User: How can a small helical binder grip a helical surface that mixes nonpolar patches with charged and polar side chains? The target is a MarR family transcriptional regulator from Xanthomonadaceae.

Target sequence: MRVQNETPGVPASGCSCHRLRKIARLMTQRYDRALAPAGINVNQYAILRHARGQPQTVGALARSLGMERSTLSRDLGHLVAAGWVCLQRDPDDARQRRVEMRPAGDAVLRVAEPLWRATQLQIEALMGVDEVGRLHAVLDRATRTLAA

Starting minibinder: GNSSPIKEFFRLFTEAMSKGDPKAIKELREAASKPAGDDEKLEKELVKKLEKAIRLSKKANQNDDEKAAKEAAKILSEIVYLLAKLLLREQSQ

Backbone model:
Amino acid sequence: MRVQNETPGVPASGCSCHRLRKIARLMTQRYDRALAPAGINVNQYAILRHARGQPQTVGALARSLGMERSTLSRDLGHLVAAGWVCLQRDPDDARQRRVEMRPAGDAVLRVAEPLWRATQLQIEALMGVDEVGRLHAVLDRATRTLAA
Amino acid sequence: GNSSPIKEFFRLFTEAMSKGDPKAIKELREAASKPAGDDEKLEKELVKKLEKAIRLSKKANQNDDEKAAKEAAKILSEIVYLLAKLLLREQSQ
Repeated sequence: MRVQNETPGVPASGCSCHRLRKIARLMTQRYDRALAPAGINVNQYAILRHARGQPQTVGALARSLGMERSTLSRDLGHLVAAGWVCLQRDPDDARQRRVEMRPAGDAVLRVAEPLWRATQLQIEALMGVDEVGRLHAVLDRATRTLAA
Repeated sequence: GNSSPIKEFFRLFTEAMSKGDPKAIKELREAASKPAGDDEKLEKELVKKLEKAIRLSKKANQNDDEKAAKEAAKILSEIVYLLAKLLLREQSQ
């Protein structure tokens, strides 16, 4: 990455939202391209990774993903249609659903994980392992601060 | 268990990428020796590329070597392509 200035006369963007949206688009495109042969995108991959293990309520899963419940519910509809997860009625509260990983969901994760991992290593090679670690730390801290 | 040989290769490949140690790479290399024909060639090529990517990534990190970093990233893109190719062959069988 060069340190040289941008085009003369155009101020550098100071907007954090703009910077984050730009890098999110670039990273999403890279991961989605890599995961496409497995039939999954990076958002779906992340949801399945977090859903692995014991069944969770939709609310708990949304909190762990940092997603709005309504957004997650819509995305879960696609994962149910794919046969990767199922929604179970919560035995203690009929208004809640629990997300359970199905065998097909585990299977797609096993195929997708090497594709995802190779992409992660590519980004680490390009940016530097330490720099990626610093980025993650800053993003995690910002998430905690702004979610309060 | 009930895994196909290709699914076992994917599992071992992921483990080798995560660990990068000689034992994980040896187990992966042994798994790549089991298929015959095009799968064997493709799996062996993947192992060779992974070993090279690990070497280049280490060189890039230790020496702040931008050229080694770009080469490692290119090889990792090739690994993604070859993994996808192997996946499509499994689905065709």

Model: It must cover the nonpolar patches without stranding polar groups away from water. Binder helices 1 and 4 face a site that includes the target's Pro114, Leu115, Arg117 and Gln122. Every structure and binding verdict here comes from computation, not experiment.

User: The first trial makes T14N and M17Q. Binder Thr14 touches target Glu113 and Pro114, while Met17 lies against Pro114, Arg117, Ala118 and Leu121. Is the variant expected to bind less well than the start?

Model: Yes, much weaker binding is predicted, so the start remains the running best. No reliable bound arrangement emerges. Glutamine may suit methionine's largely nonpolar patch poorly, though this trial cannot separate the changes.

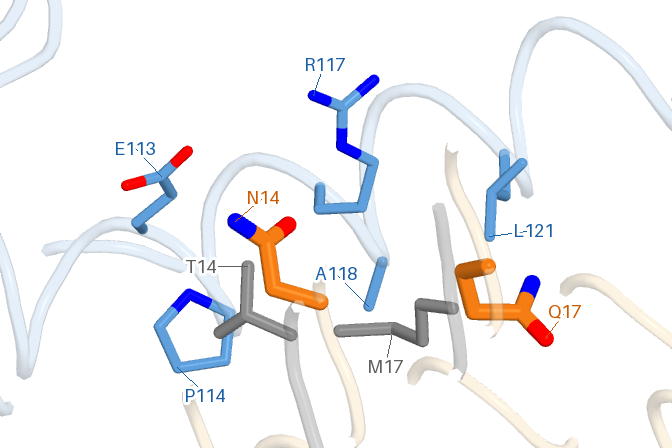
M17Q and T14N overlaid on the earlier pose near Pro114 and Arg117, with old side chains gray, new ones orange and target residues blue. Here and below, any dashes link polar atoms that lie close in one sampled model; the discussion ignores those that don't recur across predictions.

User: Binder Phe10 touches target Val111 and Pro114, and Leu87 touches Pro37, Ala38 and Val111. Would F10Y with L87E be worth keeping?

Model: No, predicted binding declines, and the binder's placement becomes uncertain. Burying glutamate's charge among nonpolar residues is a plausible cost, and tyrosine's hydroxyl could add to it.

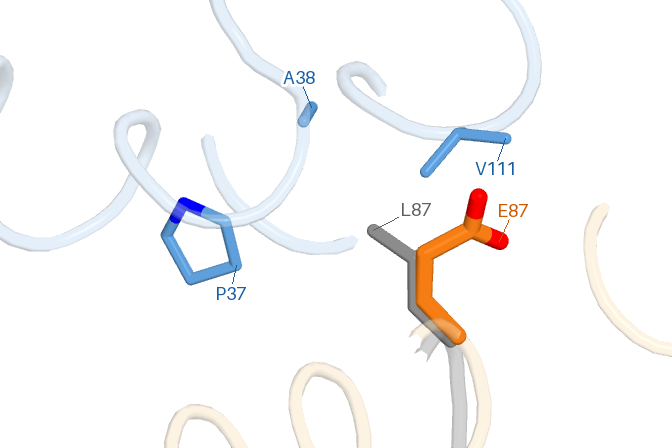
L87E beside target Pro37, Ala38 and Val111.

User: Take T14N, at the contact with target Glu113 and Pro114, plus E90L, where glutamate has no steady partner. True or false: the variant and the running best are predicted to bind about equally?

Model: False; the variant is predicted to bind better and becomes the running best. Asn14 keeps both contacts and hydrogen-bonds to target Arg117, which binder Ser18 stops doing. Leu90 only grazes Val111. Either change could help, and Gln17 now looks the likelier problem in the first trial.

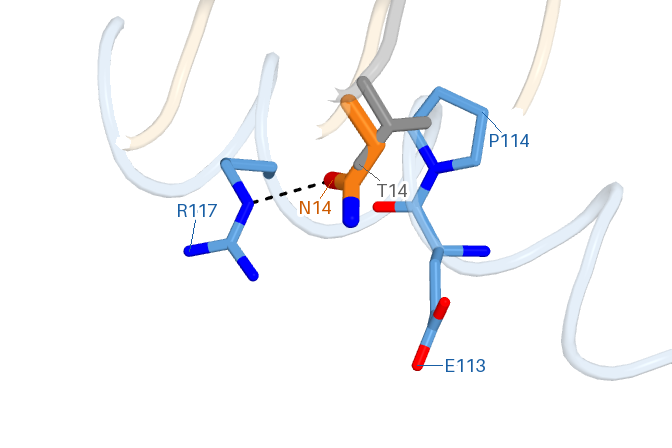
T14N beside target Glu113, Pro114 and Arg117.

User: Binder Ala73 touches target Leu126, and Leu87 still meets Pro37, Ala38 and Val111. What is the impact of A73Y with L87I?

Model: Predicted binding strength increases, and both carry forward. Tyr73 rests against target Gln122 and Leu126, with hydrogen bonds to Arg30 and, through backbone, Gln122. Ile87 keeps leucine's partners. Binder Asn14 also gains a hydrogen bond to Glu113, while a few other contacts shift. Tyrosine's reach may explain the gain, but it is not isolated.

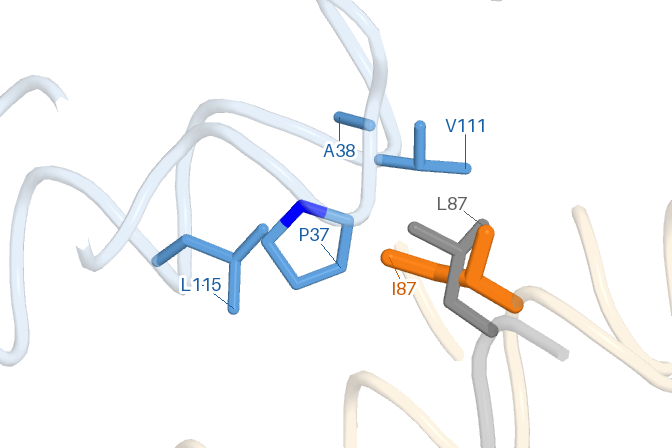
L87I beside target Pro37, Ala38, Val111 and Leu115.

User: Are F10Q, Y73F and I87A likely to strengthen predicted binding? Binder Phe10 covers target Val111 and Pro114, Tyr73 bonds to Arg30, and Ile87 covers Pro37, Ala38 and Val111.

Model: No, they are predicted to weaken it. Phe73 lacks the hydroxyl that reaches Arg30, Ala87 makes only faint contact, and Gln10 shifts to target Arg110. Binder Asn14 trades its two hydrogen bonds for one to Arg110's backbone. The cost is probably shared.

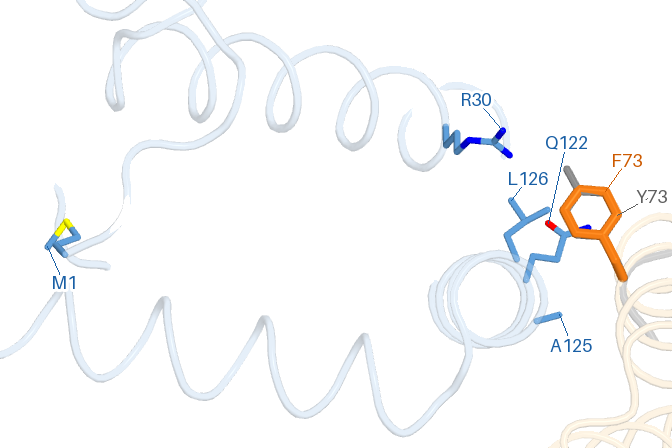
Y73F near target Arg30, Gln122 and Leu126.

User: Binder Arg11 brushes target Arg110, Leu83 sits against Pro114 and Leu115, and Ala84 meets Pro37. Is a variant with R11A, L83M and A84I expected to keep, gain or lose binding?

Model: It is expected to lose a great deal, leaving no dependable model of the complex. Isoleucine may crowd Pro37, or flexible methionine may fit less snugly than leucine.

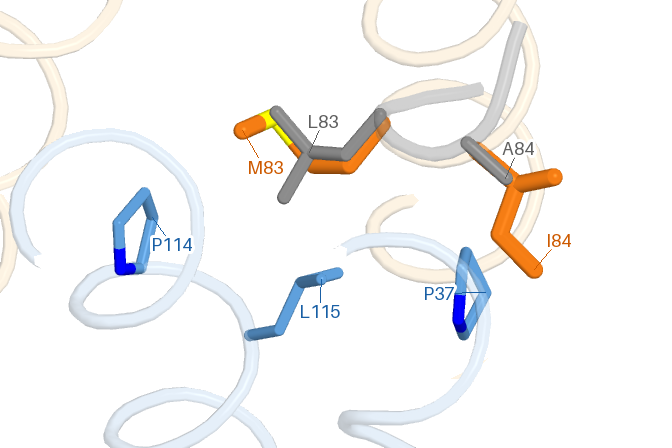
L83M and A84I beside target Pro37, Pro114 and Leu115.

User: Binder Ser18 touches target Arg117, Tyr73 spans Arg30, Gln122 and Leu126, and Leu83 covers Pro114 and Leu115. Would one anticipate a drop in predicted binding from S18A, Y73H and L83M?

Model: Yes, far weaker binding is predicted, with no clear docking position. Histidine may be too short to replace tyrosine. Met83 appears in a second steep decline, though again with other changes.

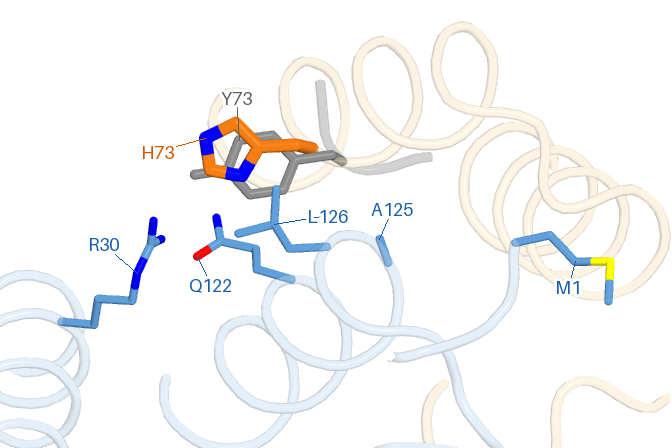
Y73H near target Arg30, Gln122 and Leu126.

User: Would N14H, A84M and I87Y be worth adopting? Binder Asn14 bonds to target Glu113 and Arg117, Ala84 touches Pro37, and Ile87 touches Pro37, Ala38 and Val111.

Model: No, predicted binding declines sharply. His14 retains contact but loses both hydrogen bonds, although binder Ser18 regains one to Arg117. Met84 adds target Leu115, while Tyr87 keeps only Val111. Lost bonds and excess bulk could both contribute.

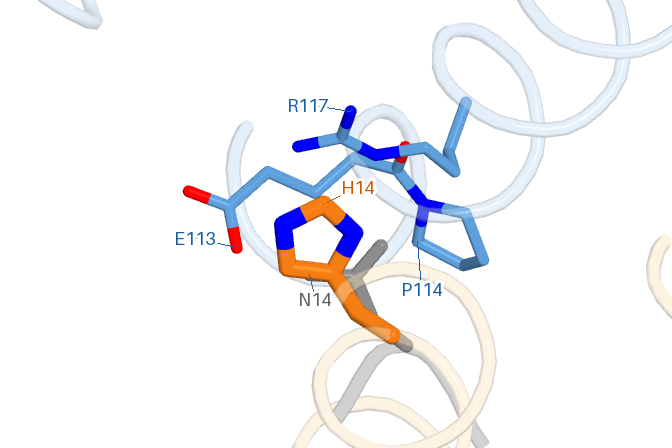
N14H beside target Glu113, Pro114 and Arg117.

User: Binder Met17 touches target Pro114, Arg117 and Ala118, and Leu83 touches Pro114 and Leu115. True or false: M17K with L83G leaves predicted binding about equal?

Model: False; modelled binding is far worse, and the binder has no settled position. Lysine would bring positive charge near Arg117, while glycine removes a nonpolar side chain and tends to loosen helices.

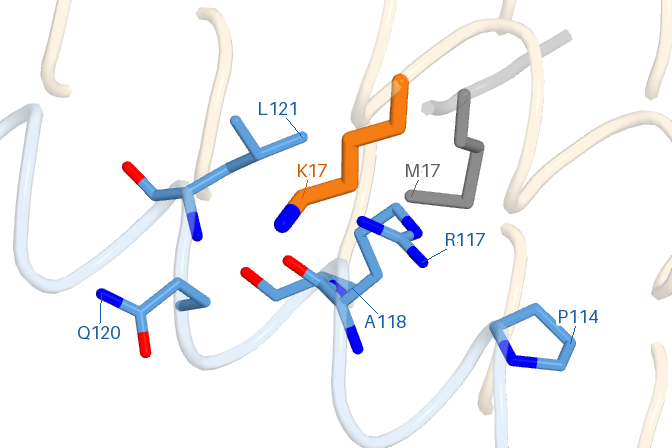
M17K overlaid on the earlier pose near target Pro114, Arg117 and Ala118.

User: What is the impact of Y73Q and A84I, where tyrosine meets target Arg30, Gln122 and Leu126, and alanine meets Pro37?

Model: Predicted binding strength decreases greatly, and no convincing complex forms. Glutamine can hydrogen-bond but lacks the ring's broad surface, and crowding by Ile84 is again possible.

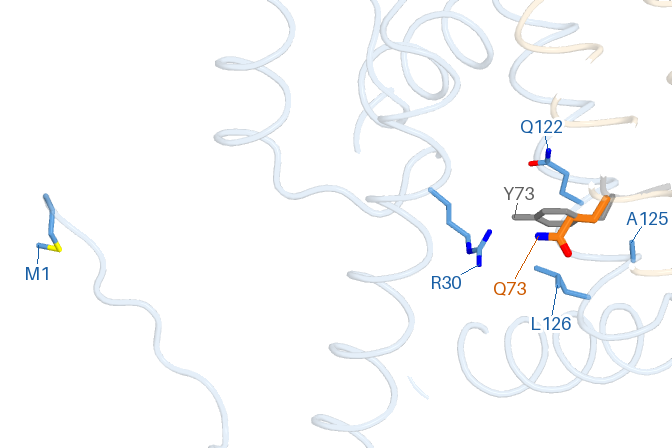
Y73Q near target Arg30, Gln122 and Leu126.

User: Binder Phe10 touches target Val111 and Pro114, Ser18 touches Arg117, and Val80 skims Ala34, Leu115 and Ala118. Are F10L, S18R and V80I likely to strengthen modelled binding?

Model: Yes, a gain is predicted, and all three join the running best. Ile80 sits against Ala34, Ala118 and Gln122, so its extra carbon may fill a gap. Leu10 keeps only Pro114. Arg18 touches the like-charged Arg117, which is no obvious help. Elsewhere, binder Met17 regains Leu121, and Ile87 swaps Pro37 and Ala38 for Leu115.

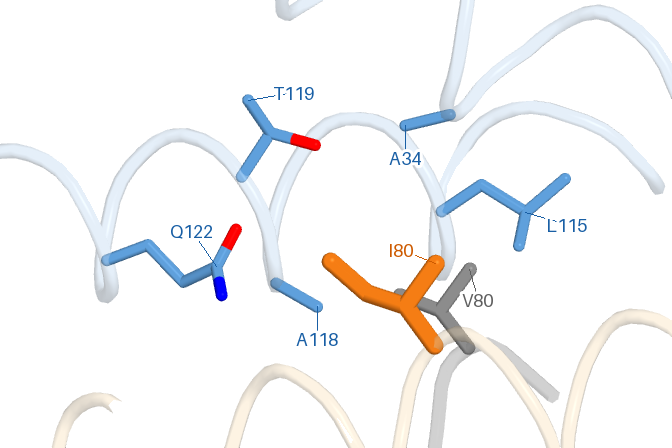
V80I near target Ala34, Ala118 and Gln122.

User: Binder Asn14 bonds to target Arg117, Asn61 touches Val129, and Leu90 grazes Val111. Is a variant with N14V, N61V and L90S expected to keep, gain or lose binding?

Model: A large loss is expected. Val14 preserves contact but cannot make asparagine's hydrogen bond. Val61 still touches Val129, Ser90 has no steady partner, and binder Gln91 loses its bond to target Pro37's backbone. The missing bonds may be responsible.

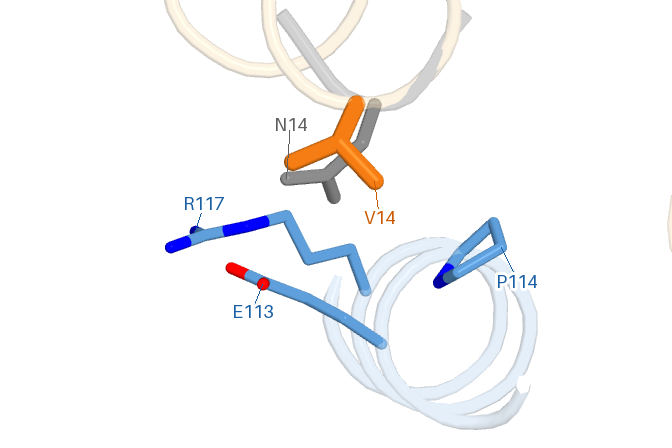
N14V beside target Glu113, Pro114 and Arg117.

User: Binder Leu76 lies against target Leu121 and Gln122, and Leu83 against Pro114 and Leu115. Would one anticipate a drop in predicted binding from L76E with L83Y?

Model: Yes, much weaker binding is predicted, without a trustworthy bound structure. Glutamate would put charge against Leu121, and tyrosine may be the wrong shape for leucine's place.

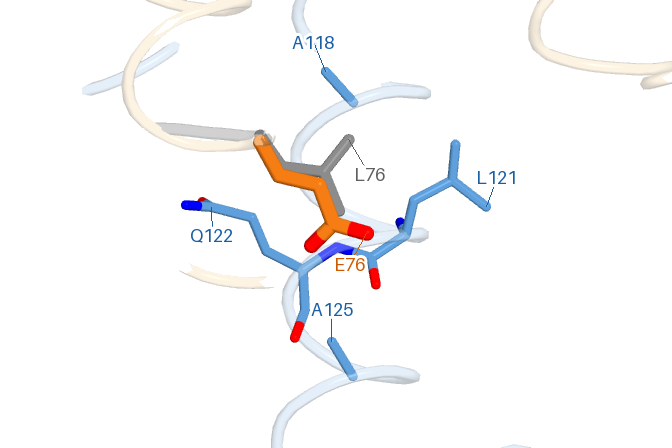
L76E overlaid on the earlier pose near target Leu121 and Gln122.

User: Would Y73Q with I79N be worth keeping? Binder Tyr73 contacts target Arg30, Gln122 and Leu126, while Ile79 has no steady target contact.

Model: No, predicted binding falls steeply, and the docking is uncertain. Gln73 has now fared badly with two different partners, which points toward the lost tyrosine. Asn79 could also disturb the binder's own fold.

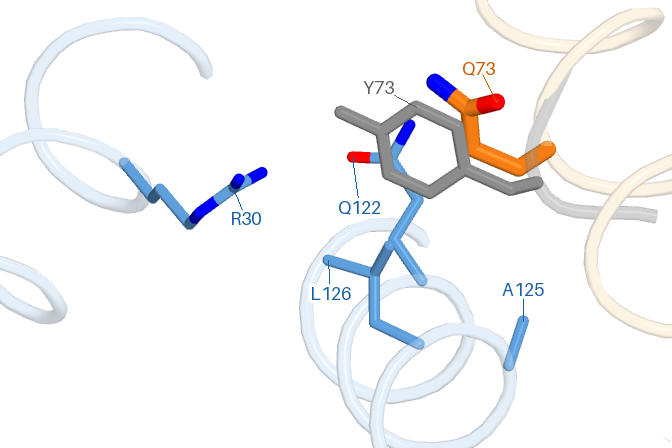
Y73Q overlaid on the earlier pose near target Arg30, Gln122 and Leu126.

User: Binder Asn14 bonds to target Arg117, and Tyr73 to Arg30 and Gln122. True or false: N14Q with Y73M is expected to bind about as well as the running best?

Model: False; it is predicted to bind far worse. Gln14 touches Glu113 and Pro114 but loses Arg117, and Met73 keeps only Leu126. Hydrogen bonds vanish at both positions, suggesting that side-chain geometry matters as well as polarity.

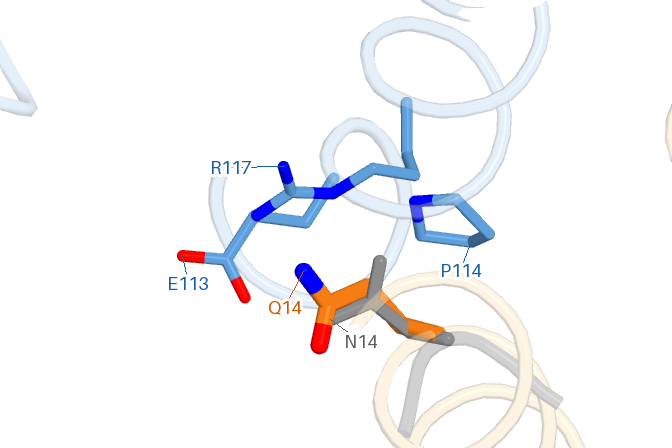
N14Q beside target Glu113, Pro114 and Arg117.

User: Which design is best overall, and what does this target want?

Model: The best carries F10L, T14N, S18R, A73Y, V80I, L87I and E90L. Its interface is confidently modelled, and its predicted binding is far better than the start's.

Final sequence: GNSSPIKEFLRLFNEAMRKGDPKAIKELREAASKPAGDDEKLEKELVKKLEKAIRLSKKANQNDDEKAAKEAYKILSEIIYLLAKLILRLQSQ

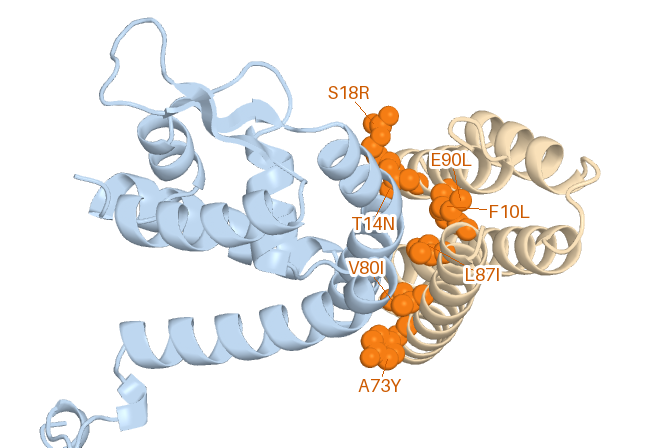
The final complex, with the target pale blue, the binder pale orange and changed side chains as orange spheres.

The predictions favor a nonpolar center: binder Met17 and Leu83 around target Pro114, Leu76 against Leu121, Ile80 against Ala34 and Ala118, and Ile87 against Val111 and Leu115. Binder Leu10 adds cover on Pro114, and small Ala84 suits Pro37.

Around that center, they favor well-placed hydrogen bonds from binder Asn14 to Arg117, Ser77 to Gln122, and Tyr73 to Arg30, with the tyrosine ring against Leu126.

They disfavor charged or polar replacements in the center, extra bulk at binder position 84, and substitutes for Asn14, Tyr73 or Leu83. Since every trial combines changes, each single-position preference remains an inference.